# A minibinder against a Planctomycetia DUF1579 protein

The target was a DUF1579 domain-containing protein from Planctomycetia. Its binding site spanned several strands and their adjoining loops and was rich in methionine, a flexible, largely nonpolar residue.

Target sequence: MNIKGRMLGLVLLSCSVGSTAVAQMATPSAEHKNLAAEVGVWDANLQMWMAPDAPPMPSKGVETNKMMGDFWIISEFKSDMGGMTFTGHGQHGYDPAKKKYVGTWIDSMSPYLSTQEGEFDAKSNTLTLLATGRNMMTGEIEKSKMVSKYIDENTKVFEIYMPVEGEEGKWWKSLQIDYKRRAKSDAKLQ

The starting minibinder, 63 residues long: MEKLTLEELKELSKGFNPSAMSIIYQMIRKGKYEAALKILRAYANDPQSEKFKKKLAAIIKEQ

The predicted pose of the binder on its target:
């Protein structure tokens, strides 16, 4: 009996677990299914701070969110800011390999793409994303923190925080959006 | 009346909200200069905007 051939055969028997990865990749997770809560037309009340020590500037907008298949929310945002039309487009999902929510953002006021990733805290019902983009004025890499608080099925609050210049670990709120889901009858009006 | 240059606006933008500054820059670039200045002056006159007020006042004086 050849003992070397049996040892080689035993090594080959250990390779039997490939099929679960394919099923995981093809099936939406609970996090993907939860993206459907974003679907709809949302009225937005914006508050934008120019600086930490200043009062916010108010404006209004509308966000329209639709599912693309089972894995992604596609966002379209529009507002009037100082007589200028602002438009934005976002793509938001969940990466099951990273176990993180992921997203992208582009808008009509910047040539730079923003990327985001982060985690949901079920105790506070809050999604926190760390965003990486570039300052449109300087082209330098810019980090921000995006916080979404889900109040109920028809109400959410979105906040953007910027680092305090020269003060490590300190943040200031630069944007707040109070969202209300538009009623179905209003959403069909043009 | 003299227009704010891109370089002056970049200096003003340091330490401020880049999204707000981007909106003002696009207004200036698209010929909405007086509307952009009106926003900047209103913000500079707010008592809570001391750092921004000083920067803007220096630039406006040179106009």
């Amino acid at each position: 009996m050849n003992i070397k051939g049996r040892m080689l055969g035993l090594v080959l028997l250990s390779c039997s677990v490939g099929s679960t990865a394919v099923a995981q990749m093809a099936t939406p997770s609970a996090e993907h299914k939860n993206l459907a809560a974003e679907v709809g037309v949302w009225d937005a009340n914006l508050q934008m701070w120019m600086a930490p020590d200043a009062p916010p500037m108010p404006s209004k907008g509308v966000e329209t969110n639709k599912m693309m298949g089972d894995f992604w929310i596609i966002s379209e945002f529009k507002s009037d800011m100082g007589g200028m039309t602002f438009t934005g487009h976002g793509q938001h999902g969940y990466d099951p390999a990273k176990k993180k929510y992921v997203g992208t953002w582009i808008d009509s006021m910047s040539p730079y793409l923003s990327t985001q990733e982060g985690e949901f805290d079920a105790k506070s019902n809050t999604l926190t994303l760390l965003a990486t983009g570039r300052n449109m004025m300087t082209g330098e890499i810019e980090k921000s923190k995006m916080v979404s608080k889900y109040i109920d099925e028809n109400t959410k609050v979105f906040e953007i925080y910027m680092p305090v210049e020269g003060e490590e670990g300190k943040w200031w709120k630069s944007l707040q959006i109070d969202y209300k889901r538009r009623a179905k009858s209003d959403a069909k009006l043009q | 009346m003299e227009k704010l240059t891109l370089e002056e606006l970049k200096e003003l933008s340091k330490g401020f909200n880049p999204s707000a500054m981007s909106i003002i820059y696009q207004m200036i670039r698209k010929g909405k200069y007086e509307a952009a200045l009106k926003i900047l002056r209103a913000y500079a006159n707010d008592p809570q905007s001391e750092k921004f007020k000083k920067k803007l006042a220096a630039i406006i004086k040179e106009q």

Every structure and binding verdict here came from computation, not experiment. Each mutant was built on the best binder so far, called the working design, and compared with it. All substitutions were in the binder.

## Helix 2 and its neighbours

Met27→Phe yielded a binder predicted to grip the target far more firmly than the starting design, and it became the working design. In helix 2, Met27 had rested against target Gly82 and Met84. The ring kept both and added Gly83, probably because glycines leave a loop's backbone open to a flat side chain. Binder Ile24 and Ile39 also picked up contacts, while Lys32 and Asp46 lost theirs.

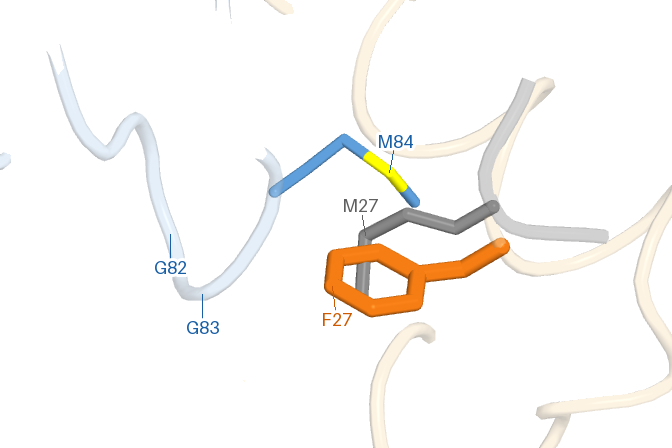
Met27→Phe, with the old side chain in gray, the new one in orange, and target Gly82, Gly83 and Met84 in blue. Only one of the repeated predictions is pictured each time, with dashes for its possible hydrogen bonds; a bond that most other predictions lack is treated as absent in the text.

In predicted binding, the Ser22→Asn mutant was impaired. Both side chains lay against target Met136 from helix 2, and asparagine added a hydrogen bond to the backbone of target Met109. The pose shifted, however: binder Asn17 lost its hydrogen bond to target Ser174, and binder Pro18 left target Met162. The new bond apparently did not repay that displacement.

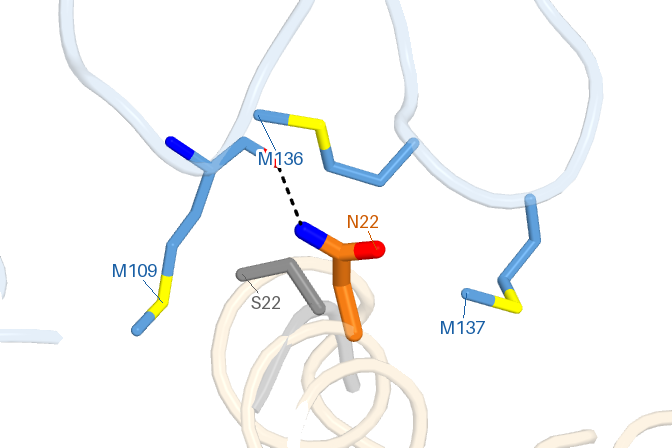
Ser22→Asn beside target Met109, Met136 and Met137.

The binder carrying Tyr25→Leu/Ile39→Ser was predicted to bind far less well than the working design. Tyr25 in helix 2 had covered target Met136 and Met137, and Ile39 in helix 3 had touched target Gly82. The mutant could not be placed reliably on the target, so its contacts were unknown. Lost nonpolar bulk was a plausible cause, but neither substitution could be singled out.

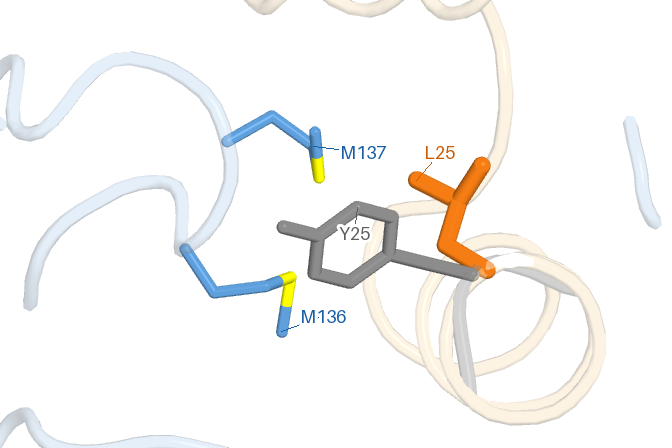
Tyr25→Leu with target Met136 and Met137.

## The loop before helix 2 and the helices on either side

Phe16→Leu gave a weaker modelled grip than the working design. This loop position touched target Met50 with either side chain, but binder Phe27 and Ile39 lost contacts with the target's glycine loop. Aromatic rings pair well with methionine sulfur, and leucine may have been a poorer partner.

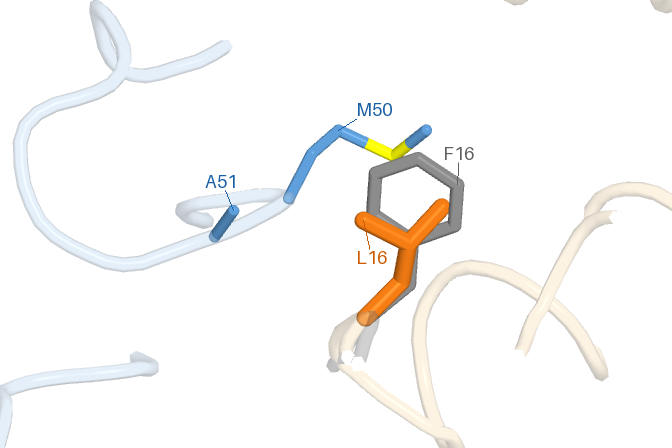
Phe16→Leu near target Met50 and Ala51.

Computed binding of the Asn17→Met mutant was severely impaired. From the same loop, the asparagine side chain had formed hydrogen bonds to the backbone of target Trp49 and Ser174. Methionine kept the main-chain bond to target Met50 and lay against Met50, Trp172 and Ser174, but lost the side-chain bonds. Extra nonpolar contact seemed a poor trade for satisfying those backbone groups.

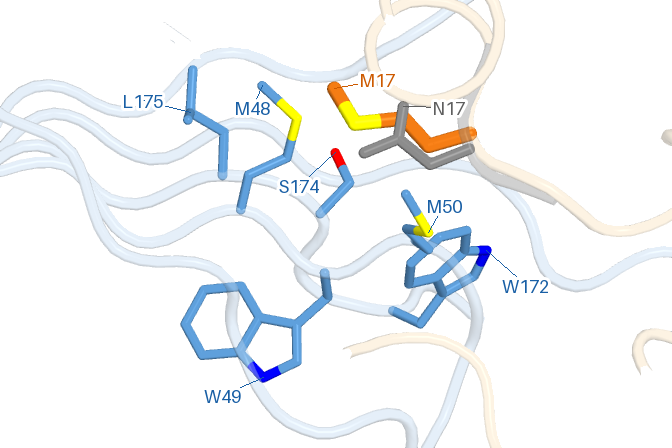
Asn17→Met among target Trp49, Met50, Trp172 and Ser174.

With Lys10→Ala, the binder roughly matched the working design in predicted binding, and the lysine stayed. Either residue only grazed target Met137 and Thr138 from helix 1, which suggested there was little to lose.

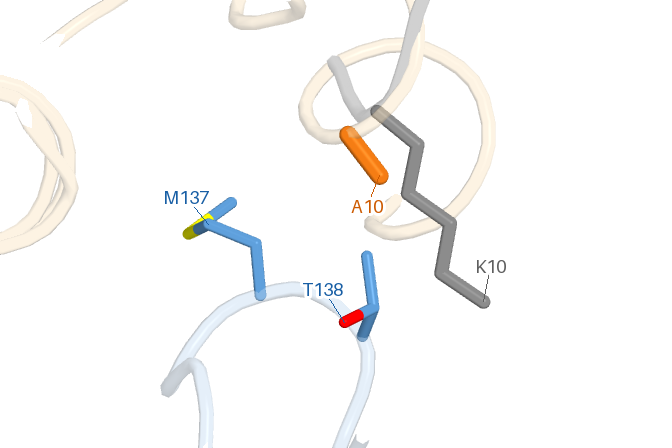
Lys10→Ala near target Met137 and Thr138.

Gln26→His produced a binder expected to hold on about as firmly as the working design, and it was not adopted. Glutamine in helix 2 had reached target Met84 and Met109, whereas histidine touched only Met84. Small gains and losses elsewhere may have evened things out.

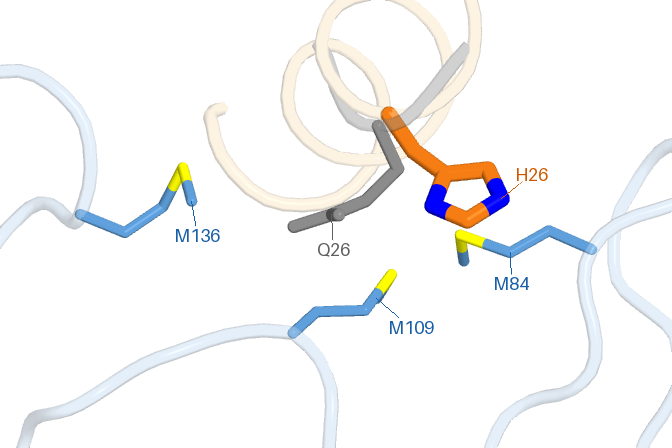
Gln26→His with target Met84, Met109 and Met136.

For Phe16→Val, modelled binding was impaired. The short, branched valine scarcely reached target Met50, where the ring had rested. Together with the leucine result, this pointed to a preference for a large aromatic side chain at this loop position.

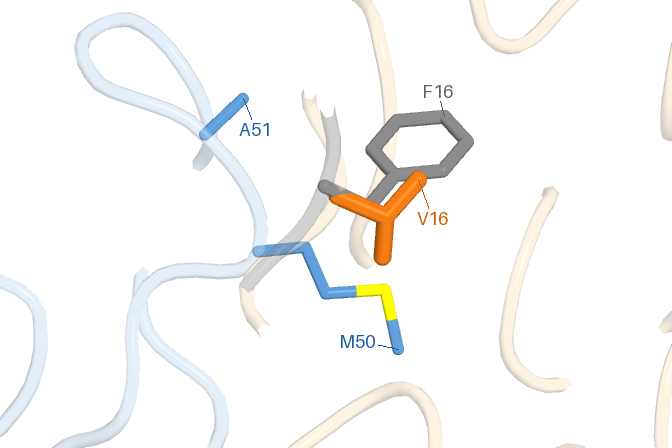
Phe16→Val near target Met50 and Ala51.

## Around the target's Met50 loop

The binder carrying Ala44→Lys fell far short of the working design in predicted binding. Just after helix 3, alanine had skimmed target Met50, and lysine merely skimmed target Pro55. Binder Ser22, Phe27 and Ile39 lost or changed contacts, but these shifts did not explain so large a drop.

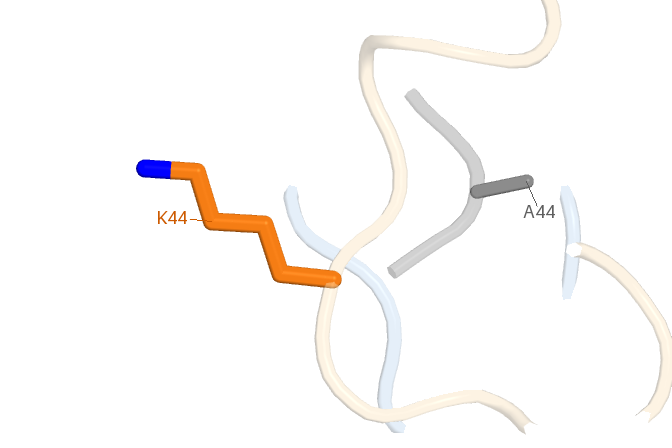
Ala44→Lys, with the old binder laid onto the new pose and no target residue close enough to draw.

Asn17→Ser/Asn45→Trp yielded a much weaker computed grip. Ser17 kept the hydrogen bonds to target Trp49 and Met50 and touched Trp172, but missed Ser174. In the loop after helix 3, Trp45 brushed target Asp53 and Ala54, where Asn45 had brushed Pro55. The missing Ser174 bond echoed the Asn17→Met mutant, although the tryptophan could also have contributed.

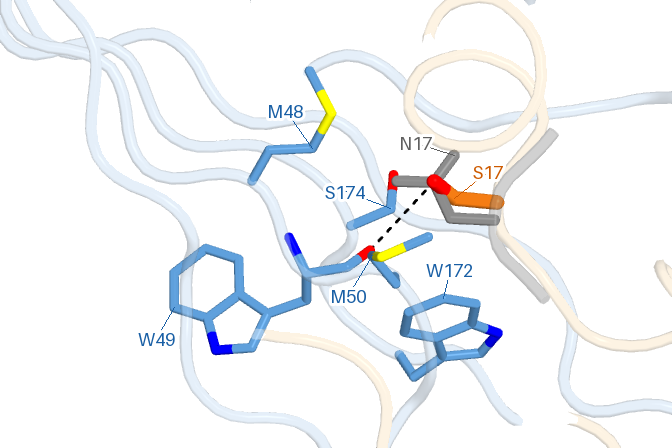
Asn17→Ser among target Trp49, Met50, Trp172 and Ser174.

In predicted binding, the Leu40→Gln/Tyr43→Leu mutant was heavily impaired. In helix 3, Leu40 had touched target Met50, while Tyr43 had spread over target Met50, Pro56, Met57 and Pro58. Gln40 made no lasting contact, and Leu43 retained only Met50. Stripping this nonpolar patch probably outweighed a new salt bridge between binder Lys10 and target Glu140, though each substitution's share was unresolved.

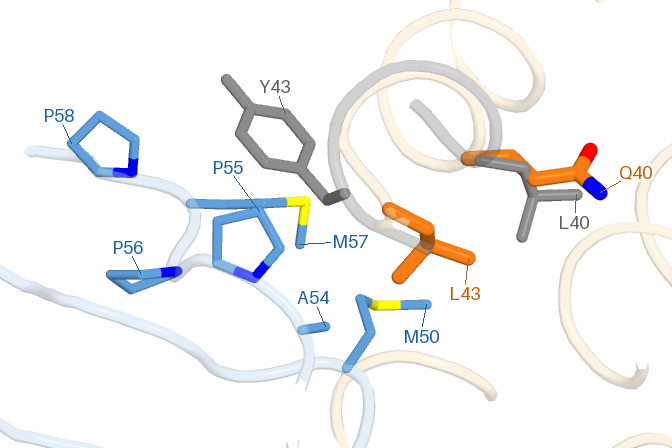
Leu40→Gln/Tyr43→Leu beside target Met50, Pro56, Met57 and Pro58.

## The faces toward target Met57, Met84 and Met137

With Leu9→Met/Ile23→Leu, the binder outperformed the working design in modelled binding, and both substitutions were carried forward. Position 9 in helix 1 touched target Met137 before and after. In helix 2, Leu23 kept target Met81 and Met109, gave up Met48 and gained Met57 and Met84. Binder Ser22 also formed a hydrogen bond to the backbone of target Met109, and binder Ile39 moved from target Gly82 to Met57. Leucine's branching may have suited the methionine cluster better, but neither substitution was tested alone.

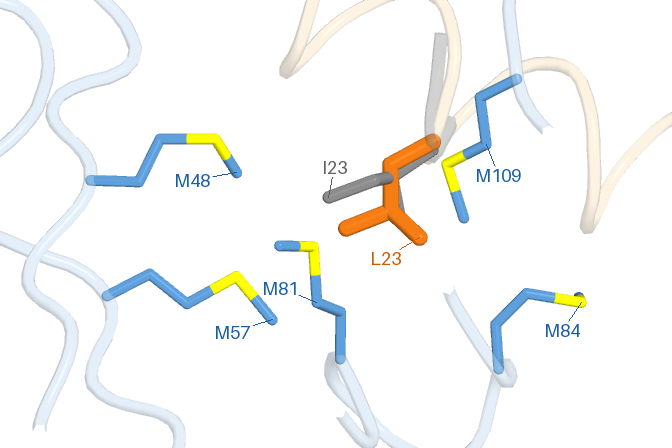
Ile23→Leu among target Met48, Met57, Met81, Met84 and Met109.

Tyr25→Leu/Ile39→Phe gave a binder predicted to grip far less firmly than the new working design. Leu25 settled against target Met137, which the tyrosine by then only grazed, and Phe39 added target Met50 to isoleucine's contact with Met57. Meanwhile, binder Met21, Gln26 and Tyr43 lost hold of target Met137, Met109 and Met50, respectively. The local gains seemed to come at their neighbours' expense.

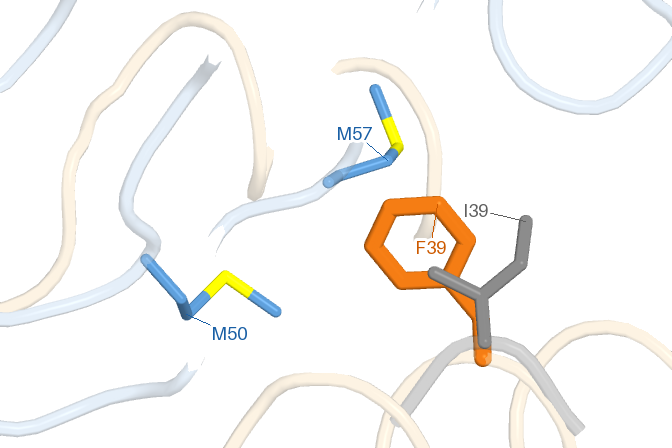
Ile39→Phe with target Met50 and Met57.

Computed binding of the Lys32→Arg/Asn45→Lys mutant was essentially unchanged, and neither loop substitution was kept. Lys32 had lacked a stable partner, whereas arginine formed a hydrogen bond to the backbone of target Gly83. Position 45 stayed against target Pro55. A bond at the rim competes with water, which may be why it added so little.

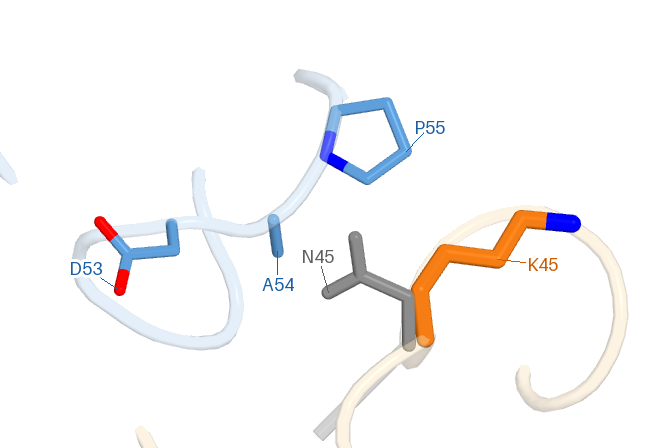
Asn45→Lys near target Asp53, Ala54 and Pro55.

The binder carrying Ile39→Phe alone was predicted to underperform the working design by a wide margin. The ring kept target Met57 and reached Gly82, while binder Ile24 lost target Met50. This substitution thus sufficed for a large loss without Tyr25→Leu. Crowding between helices 2 and 3 was possible, but the contacts did not establish it.

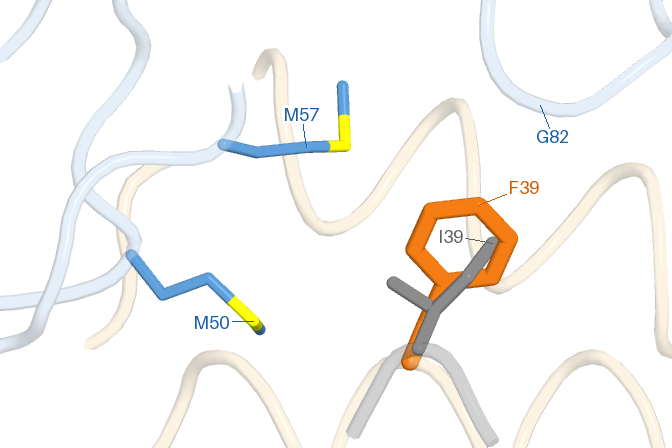
Ile39→Phe with target Met50, Met57 and Gly82.

Ser13→Trp/Met21→Leu yielded a looser modelled grip. Ser13 in helix 1 had been at the fringe of target Met137, and tryptophan found no steady partner. Position 21 in helix 2 touched Met137 either way. The contacts revealed neither a clear cause nor which substitution was responsible.

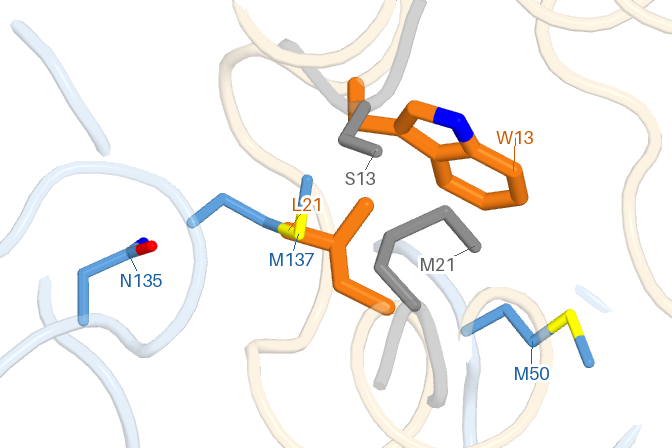
Ser13→Trp/Met21→Leu near target Met50, Asn135 and Met137.

For Lys30→Arg, predicted binding was about the same, so the lysine remained. Both residues leaned on target Met84 from helix 2, presumably through their similar aliphatic stems.

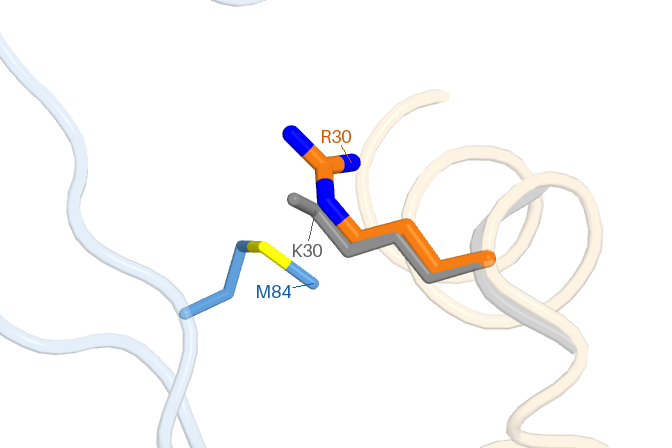
Lys30→Arg beside target Met84.

## The interface as a whole

The best design carried Leu9→Met/Ile23→Leu/Met27→Phe. It was predicted to bind far better than the start, with a confidently modelled interface.

Final sequence: MEKLTLEEMKELSKGFNPSAMSLIYQFIRKGKYEAALKILRAYANDPQSEKFKKKLAAIIKEQ

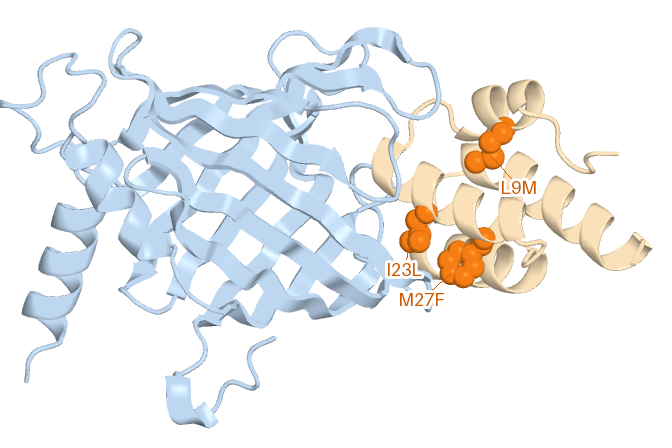
The final complex, with the target in pale blue, the binder in pale orange, and binder Met9, Leu23 and Phe27 as orange spheres.

The predictions favored well-fitted nonpolar side chains over the target's methionines, around a polar anchor. On helix 2, that meant an aromatic Phe27 by target Met84, a small Ser22, and an aliphatic Leu23 in the methionine cluster, the last supported only together with binder Met9. In the preceding loop, they favored Phe16 against target Met50 and the Asn17 amide bonded to the backbone of target Trp49 and Ser174. On helix 3, they favored a medium-sized Ile39 and keeping Leu40 and Tyr43 as a pair, followed by the small Ala44.

Binder positions 10, 26, 30, 32 and 45 each accepted a substitution with little predicted effect. The changes to avoid were replacing the Asn17 amide, trading the Phe16 ring for an aliphatic group, and putting larger residues at positions 22, 39 or 44, even when they offered a new contact or hydrogen bond.